Antibody replacements against a SiaC family protein

The target is a bacterial SiaC family regulatory phosphoprotein domain-containing protein.

Target sequence: MERLLIGASQKIPLVHMDADKGVIELKGRSTPEDTDKLFGPIIKWVEAYVNEAKPLTIVNFHFEYFNSSSTKALMRLINKMVALEKKDSYEIEINWLYFDEDMLEYGQDFEELSGLTFNFIESDYSNINFDLESY

Starting antibody Fv, numbered sequentially along each chain: VH: QVQLQQSGAEVKKPGESLKISCEASGYTSRHLIIGWVRQMPGKGLEWMGIIYLRSSITRYSPPFQGQVTITADRSITTAYLEWSSLKASDTAMYYCARPDVGEGPFGLDPWGQGTLVTVSS VL: DIQMTQSPDSLAVSLGERATINCESSQTLLSRIAEKSLLAWYQQKPGQPPKLLISWASKRASGVPDRFSGSGSGTSFTLTISSLQAEDVAVYYCQQSRGRRWTFGQGTRLEIK

Modelled complex:
């Protein structure tokens, strides 16, 4: 399947989703004016990827901020990832990168609600690579 | 429907080791989380910890960290609660329980039937 | 560190009458993501394991009679039995599941008056 790569802005996170590498990444800020226009393609990509998933899928979330509509869309996205663990030979590694306590708490809330396990990694937002050509 | 079957009652002496089990059946999903709850005689319910059977990741309630060991055997969908050296104060009913289906790890349903552990000289 | 306090510790109610049990948490149980409170109620009859009655503060579990209802949000919650039946004699527990530390209330013993 084709990879999904979207450059970041003040309202849109960097999105990097690569089936050949088994990688799903959302980084930056998420305050889209039309949440479904952003997350619709992301969720559909994951639904298709589940049918062709690699033995290991690495998911990286590194948000500085997201609004309430993005929170709901993220919950939907994470719930779709539960399907990646239906078979014993398939693993998912979810990394929730955070710099402040509020973002750590959001990650813990998502973890609890989904039933998945997350790795919580403290990382300054300056560590986010926004250069699309490096992807 | 998911069912949890626990091992039988145990009568032990202080200093002995013990491993009790909770076997899950009726699964349609590989997402099995098992939690352990202690109820001392005449007392309320105490959450001890959980294990994610797929990954064997454990999380303990602080009072129980280092006091017991929660393990699993994924091949037979069984969680274990283990003491290396029992104390008289470990005398209690021990339940296993599972978070509510379809809503993540929230609400405990079903519960095992319980395993009574008696530690006396 | 969320403390759960139930009131009363025990309650005697006549058959057919309404029983009310309160539960208070030291911190909000509202999930910003789910927009629901992470609070459950359990019934434990003598010699039996606990049974889930209510999740999400107000959602009845499968097979739980309509006479059981839960209400409240934030830090204050109520379990109501609208018409007490003999089979409802039990100890009732609230439980919070916010964060990584899950705690139970101390329990409320319900008896027939």
């Amino acid at each position: 399947m084709e990879r999904l790569l979207i450059g970041a802005s003040q309202k849109i996170p960097l999105v990097h989703m690569d089936a050949d590498k088994g990688v799903i990444e959302l980084k930056g800020r998420s305050t889209p004016e039309d949440t479904d226009k952003l997350f619709g393609p992301i969720i559909k990509w994951v639904e298709a990827y589940v049918n062709e998933a690699k033995p290991l899928t690495i998911v990286n979330f590194h948000f500085e901020y997201f609004n309430s509509s993005s929170t709901k869309a993220l919950m939907r996205l994470i719930n779709k990832m539960v399907a990646l663990e239906k078979k014993d030979s398939y693993e998912i590694e979810i990394n929730w990168l955070y710099f402040d306590e509020d973002m750590l708490e959001y990650g813990q809330d998502f973890e609890e609600l989904s039933g998945l396990t997350f790795n919580f990694i403290e990382s300054d937002y300056s560590n986010i690579n926004f250069d699309l050509e490096s992807y | 429907q998911v069912q949890l079957q626990q091992s039988g009652a145990e009568v032990k002496k202080p200093g002995e080791s013990l491993k009790i089990s909770c076997e899950a059946s009726g699964y349609t999903s590989r997402h099995l989380i098992i939690g352990w709850v202690r109820q001392m005689p005449g007392k309320g319910l105490e959450w001890m910890g959980i294990i994610y059977l797929r990954s064997s990741i454990t999380r303990y309630s602080p009072p129980f960290q280092g006091q017991v060991t929660i393990t699993a055997d994924r091949s037979i969908t069984t969680a274990y609660l283990e003491w290396s050296s029992l104390k008289a104060s470990d005398t209690a009913m021990y339940y296993c329980a599972r978070p509510d289906v379809g809503e993540g790890p929230f609400g405990l349903d079903p519960w095992g039937q319980g395993t009574l552990v008696t530690v006396s000289s | 560190d969320i403390q759960m306090t139930q009131s009363p510790d025990s309650l005697a109610v006549s058959l057919g009458e309404r029983a009310t049990i309160n539960c208070e948490s030291s911190q909000t149980l509202l999930s910003r993501i789910a927009e629901k409170s992470l609070l459950a109620w359990y019934q434990q009859k003598p010699g039996q394991p606990p049974k889930l009655l209510i999740s999400w503060a107000s959602k009845r579990a499968s097979g739980v009679p309509d006479r059981f209802s839960g209400s409240g949000s934030g830090t204050s919650f109520t379990l109501t039995i609208s018409s007490l039946q003999a089979e409802d004699v039990a100890v009732y527990y609230c439980q919070q599941s916010r964060g990584r530390r899950w705690t139970f209330g101390q329990g409320t013993r319900l008896e027939i008056k």

All structures and effects described here are computed predictions, plausible but untested by experiment.

1. With the starting antibody as the template, what does light-chain I33Y+W56N do? Predicted binding is much weaker, and the template stays. Light-chain Ile33 in CDR-L1 nestles among the target's helical residues Thr71, Met75, Tyr106, Asp109, Phe110 and Leu113, while light-chain Trp56 in CDR-L2 also covers target Leu113. The mutant cannot be placed reliably. Tyrosine may crowd this largely hydrophobic patch, or asparagine may cover it poorly.

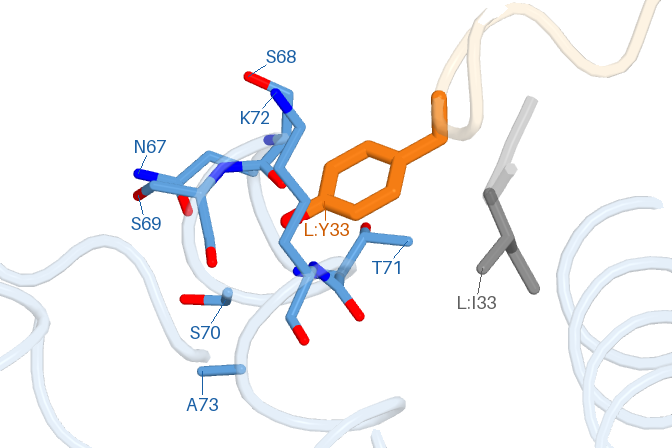
Light-chain I33Y is laid onto the template's pose near target Ser68, Thr71 and Lys72, with the old side chain gray, the new one orange and target residues blue. Each close-up shows one of several predicted models, with close polar atoms joined by dashes; some don't hold up in repeat predictions, and the text doesn't count them.

2. How does heavy-chain E103T + light-chain S31R fare? It is predicted to bind far more weakly and is dropped. Heavy-chain Glu103 in CDR-H3 has no lasting contact, and light-chain Ser31 in CDR-L1 only grazes target Leu113. Arginine might be too bulky there, but with no dependable structure for the mutant, the contacts leave the loss unexplained.

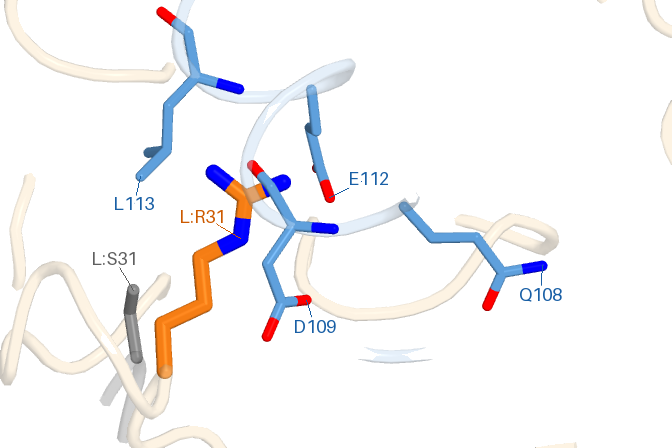
Light-chain S31R is laid onto the template's pose beside target Gln108, Asp109, Glu112 and Leu113.

3. What follows from heavy-chain I57V + light-chain S31N? Predicted binding is stronger, and this mutant becomes the template. Light-chain Asn31 reaches further than serine, resting against target Asp109 and Leu113 and hydrogen bonding to target Glu112 and the Asp109 backbone. Light-chain Arg32 and Arg100 also gain contacts. The new amide probably outweighs two losses: heavy-chain position 57 in CDR-H2 lets go of target Thr117, and light-chain Glu35 loses its salt bridge to target Lys72.

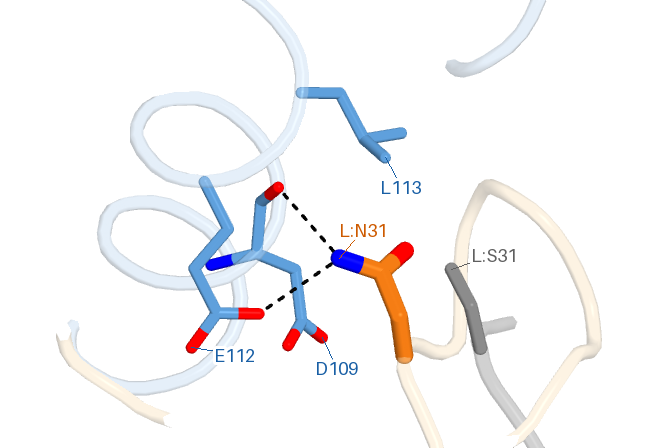
Light-chain S31N is shown with target Asp109, Glu112 and Leu113.

4. What is the effect of light-chain R32M+I33N in CDR-L1? The mutant is predicted to bind much more weakly, so the template stands. Light-chain Arg32 forms salt bridges with target Asp102, Glu105 and Asp109, whereas methionine finds no steady partner. The antibody docks differently, taking light-chain position 33 from the hydrophobic patch to target Asn60, Asn95 and Leu97. Removing a charge and a nonpolar anchor together probably unseats the loop.

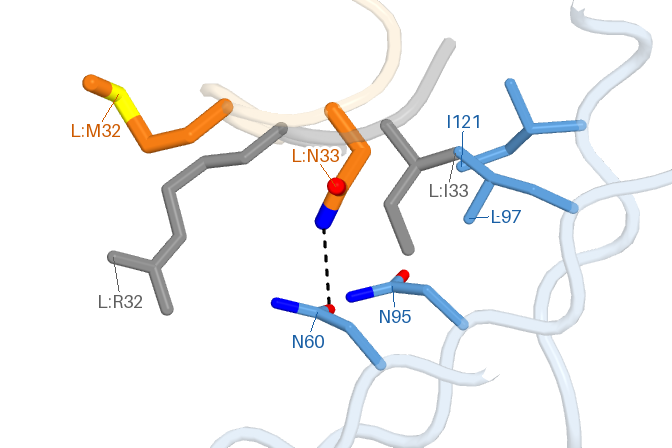
Light-chain R32M+I33N appears near target Asn60, Asn95, Leu97 and Ile121, with the template laid onto the mutant's pose.

5. What happens with heavy-chain R54H + light-chain R32E? Predicted binding is far weaker, and neither replacement is kept. In the template, heavy-chain Arg54 in CDR-H2 pairs with target Glu85 and Asp88, and light-chain Arg32 faces three acidic residues. No trustworthy arrangement emerges for the mutant. Mostly neutral histidine probably forfeits the attraction at one site, while glutamate would be repelled at the other.

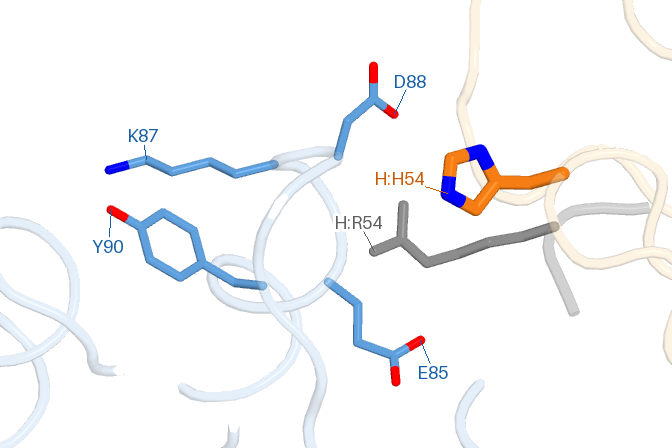
Heavy-chain R54H is laid onto the template's pose beside target Glu85, Lys87, Asp88 and Tyr90.

6. How does light-chain S97L+G99H in CDR-L3 compare? It is predicted to bind more tightly and becomes the template. Light-chain His99 keeps glycine's backbone hydrogen bond to target Glu112, and its ring adds packing against target Gln108 and a hydrogen bond to Asp109. Light-chain Leu97 brushes target Glu112, where serine had no stable contact. The histidine offers the more visible explanation, but the pair shares the credit.

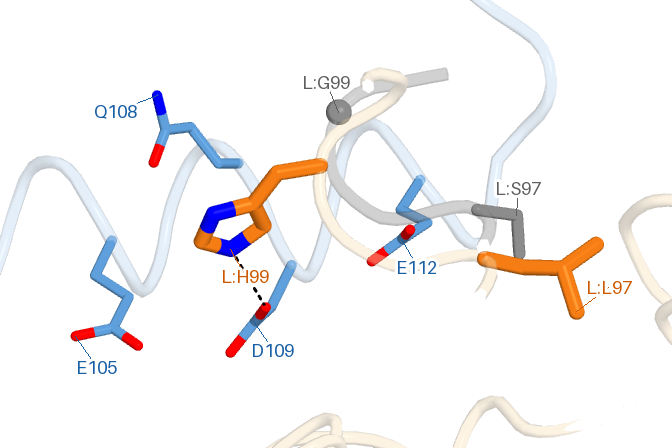
Light-chain S97L+G99H is shown with target Glu105, Gln108, Asp109 and Glu112.

7. What comes of heavy-chain H31Y + light-chain R100H? Predicted binding is about the same, and the template is retained. Heavy-chain His31 in CDR-H1 lies against target Val82, Glu85 and Leu116 and hydrogen bonds to Glu85, while tyrosine touches Glu85 and Gly115 without that bond. In CDR-L3, light-chain position 100 shifts its packing from target Glu112 to Glu111 and still hydrogen bonds to the latter. The exchanges may roughly cancel.

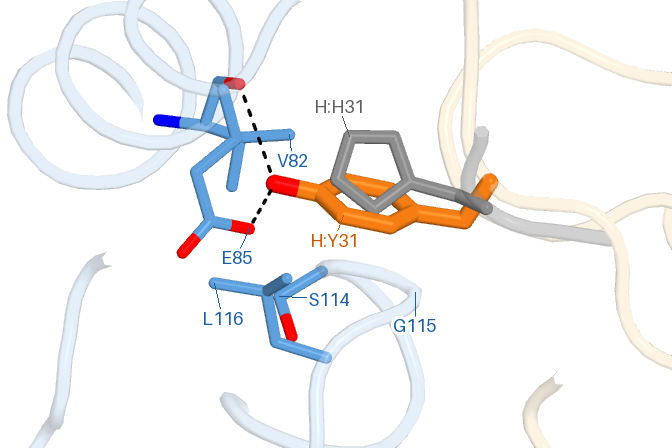
Heavy-chain H31Y is shown with target Val82, Glu85, Gly115 and Leu116.

8. What does light-chain N31L+I33V do? This mutant is predicted to bind much more weakly and is set aside. Light-chain Leu31 preserves asparagine's packing, but its nonpolar side chain cannot hydrogen bond to target Glu112 or the Asp109 backbone. The shorter light-chain Val33 misses target Met75, and between the two, light-chain Arg32 loses its salt bridge to target Asp109. Either replacement could contribute, though the lost polar bonds are a plausible cause.

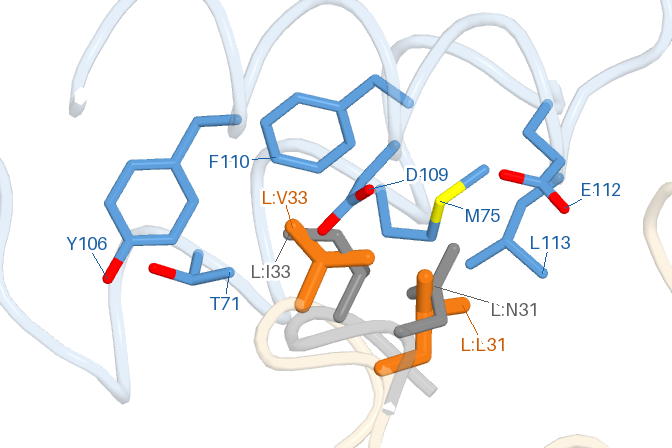
Light-chain N31L+I33V is shown with target Met75, Tyr106, Asp109, Glu112 and Leu113.

9. How does heavy-chain V57I + light-chain H99S fare? Predicted binding hardly changes, so the template stays. Valine and isoleucine at heavy-chain position 57 both touch target Thr117 here. Light-chain Ser99 gives up histidine's contacts with target Gln108 and Asp109 but keeps the backbone bond to Glu112. Light-chain Arg98 gains a salt bridge to that same glutamate, which may compensate.

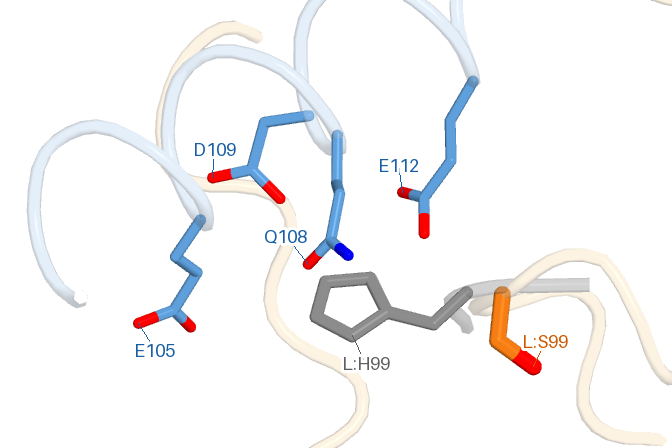
Light-chain H99S is shown with target Glu105, Gln108, Asp109 and Glu112.

10. What is the effect of heavy-chain Y52H+V101I? The mutant is predicted to bind about as tightly as the template and is not adopted. Heavy-chain His52 in CDR-H2 adds a hydrogen bond to target Thr117, which tyrosine only leans on. Heavy-chain Ile101 in CDR-H3 meets target Gly115 as valine does. Other polar contacts appear, but heavy-chain Arg54 loses its salt bridge to target Glu85, perhaps offsetting the gains.

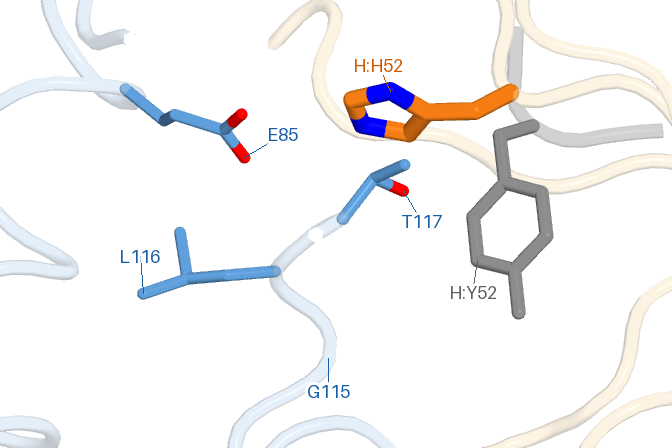
Heavy-chain Y52H is shown with target Glu85, Gly115, Leu116 and Thr117.

11. What follows from heavy-chain I33M + light-chain L97R? Predicted binding is essentially level, and the template stands. Heavy-chain Ile33 in CDR-H1 only skims target Gly115, so methionine's lack of contact probably costs little. Light-chain Arg97 turns leucine's faint touch on target Glu112 into a salt bridge, but light-chain Asn31 and His99 lose their hydrogen bonds to it. The glutamate seems merely to trade partners.

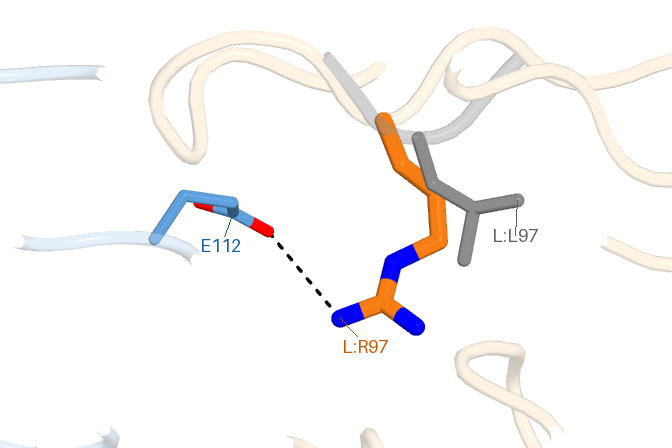
Light-chain L97R is shown with target Glu112.

12. What happens with heavy-chain S55N + light-chain L38V? Predicted binding is stronger, making this the new template. Heavy-chain Ser55 in CDR-H2 scarcely reaches the target's loop residue Thr117, whereas the longer asparagine hydrogen bonds to it. Light-chain Val38 in CDR-L1 largely withdraws from target Glu112, which leucine pressed against. Heavy-chain framework residue Arg74 also gains a salt bridge to target Asp88. The added polar bonds may explain the gain, although neither replacement is tested alone.

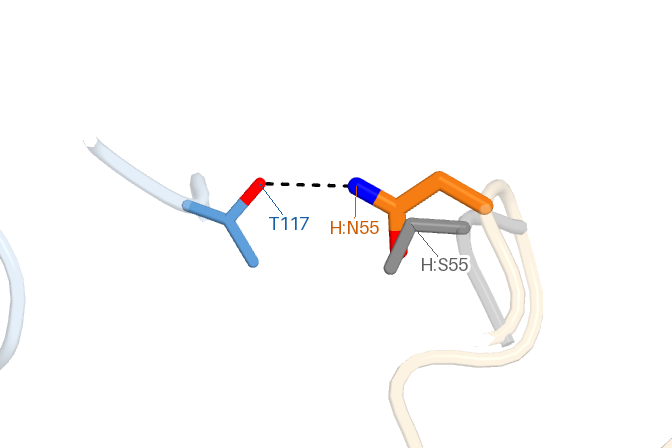
Heavy-chain S55N is shown with target Thr117.

13. How does heavy-chain F106V + light-chain R100F compare? It is predicted to bind about equally well, and the template remains. Heavy-chain Phe106 in CDR-H3 covers target Glu112 and Leu113, which valine fails to hold, and heavy-chain Gly102 loses its backbone bond to target Leu113. Light-chain Phe100 still rests on target Glu112 but lacks arginine's hydrogen bond. The contacts do not explain why these losses cost so little.

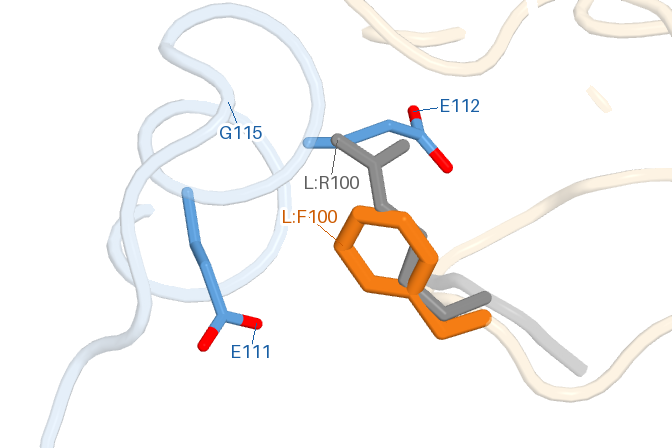
Light-chain R100F is shown with target Glu111, Glu112 and Gly115.

14. What comes of light-chain R32S+H99S? Predicted binding is much weaker, and the mutant is discarded. Light-chain Ser32 hydrogen bonds to target Asp109 but cannot reproduce arginine's salt bridges to Asp102, Glu105 and Asp109 or its packing against Tyr106. Light-chain Ser99 retains only the backbone bond to target Glu112. Since H99S is tolerated in mutant 9, losing the long, positive arginine is the likelier cause.

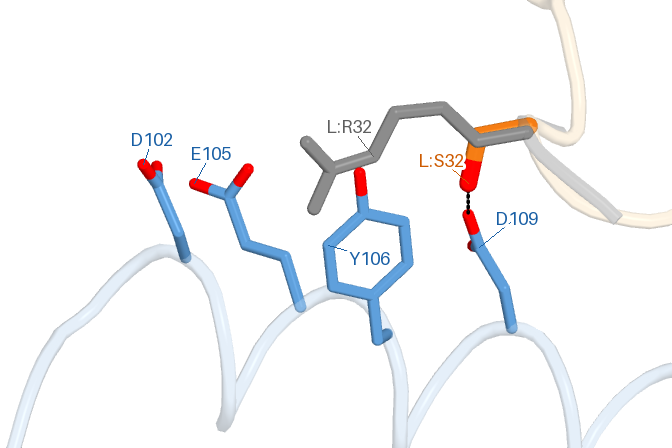
Light-chain R32S is shown with target Asp102, Glu105, Tyr106 and Asp109.

15. What does light-chain I33V+R100F do? Predicted binding is about unchanged, so the template is kept. Light-chain Val33 loses target Tyr106 but holds the rest of the hydrophobic patch, including Met75. Light-chain Phe100 again touches target Glu112 without a hydrogen bond. Valine's acceptability here suggests that mutant 8 suffers mainly from light-chain N31L, or from its combination with valine.

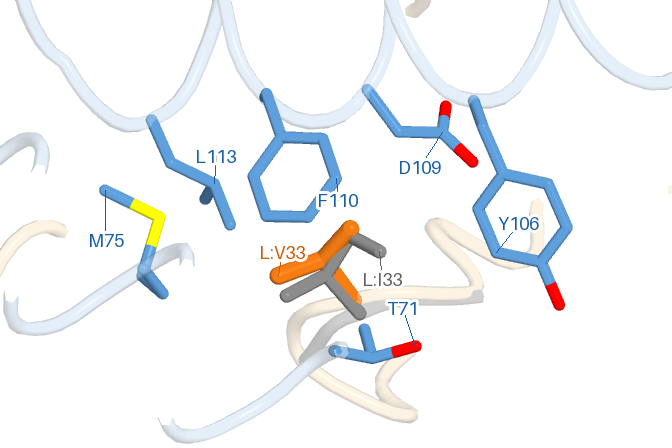
Light-chain I33V is shown with target Thr71, Met75, Tyr106, Asp109, Phe110 and Leu113.

16. How does heavy-chain R59F + light-chain I33M fare? It is predicted to bind more weakly and is not carried forward. Heavy-chain position 59 in CDR-H2 exchanges a salt bridge with target Glu111 for packing against Thr117. Light-chain Met33 stays on the hydrophobic patch but loses target Met75. The missing charge, a poorer fit of unbranched methionine, or both could be responsible.

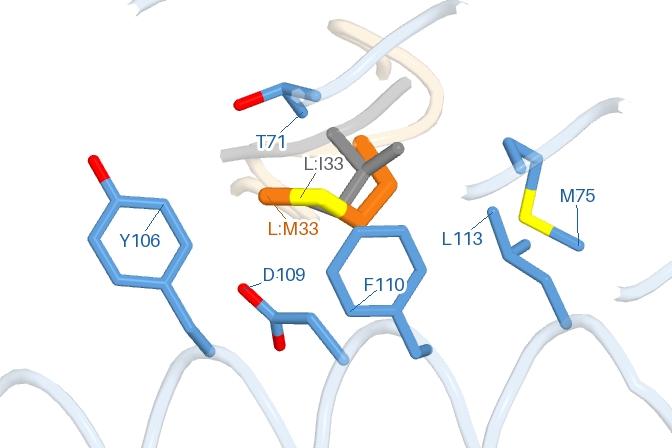
Light-chain I33M is shown with target Thr71, Met75, Tyr106, Asp109, Phe110 and Leu113.

The best design overall is mutant 12, carrying heavy-chain S55N+I57V and light-chain S31N+L38V+S97L+G99H. It is predicted to bind far more tightly than the starting antibody, and its interface is modelled with confidence.

Final sequence: VH: QVQLQQSGAEVKKPGESLKISCEASGYTSRHLIIGWVRQMPGKGLEWMGIIYLRNSVTRYSPPFQGQVTITADRSITTAYLEWSSLKASDTAMYYCARPDVGEGPFGLDPWGQGTLVTVSS VL: DIQMTQSPDSLAVSLGERATINCESSQTLLNRIAEKSVLAWYQQKPGQPPKLLISWASKRASGVPDRFSGSGSGTSFTLTISSLQAEDVAVYYCQQLRHRRWTFGQGTRLEIK

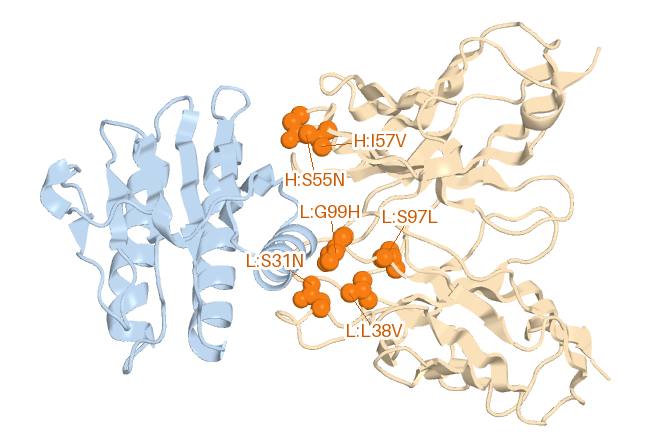
The whole final complex shows the target in pale blue, the antibody in pale orange and the side chains that differ from the start as orange spheres.

What does this target want from a binder? The predictions favor a CDR-L1 matched to its acidic and hydrophobic helical surface. That means a hydrogen-bonding asparagine at light-chain 31 for target Asp109 and Glu112, and arginine at light-chain 32 for target Asp102, Glu105 and Asp109. Light-chain 33 suits a branched nonpolar residue, isoleucine or possibly valine, against target Met75, Phe110 and Leu113.

Around this core, the predictions favor heavy-chain Arg54 and Arg59 opposite target Glu85 and Glu111, heavy-chain Asn55 beside target Thr117, and light-chain His99 beside target Gln108 and Asp109, though serine can serve there. Heavy-chain positions 31, 52, 101 and 106 and light-chain positions 97 and 100 appear more forgiving.

Because the replacements come in pairs, these individual preferences are inferences. The predictions argue most consistently against removing or reversing the charge at light-chain 32. They also disfavor mutants that put leucine or arginine at light-chain 31, put tyrosine, asparagine or methionine at light-chain 33, or give up heavy-chain Arg54, heavy-chain Arg59 or light-chain Trp56.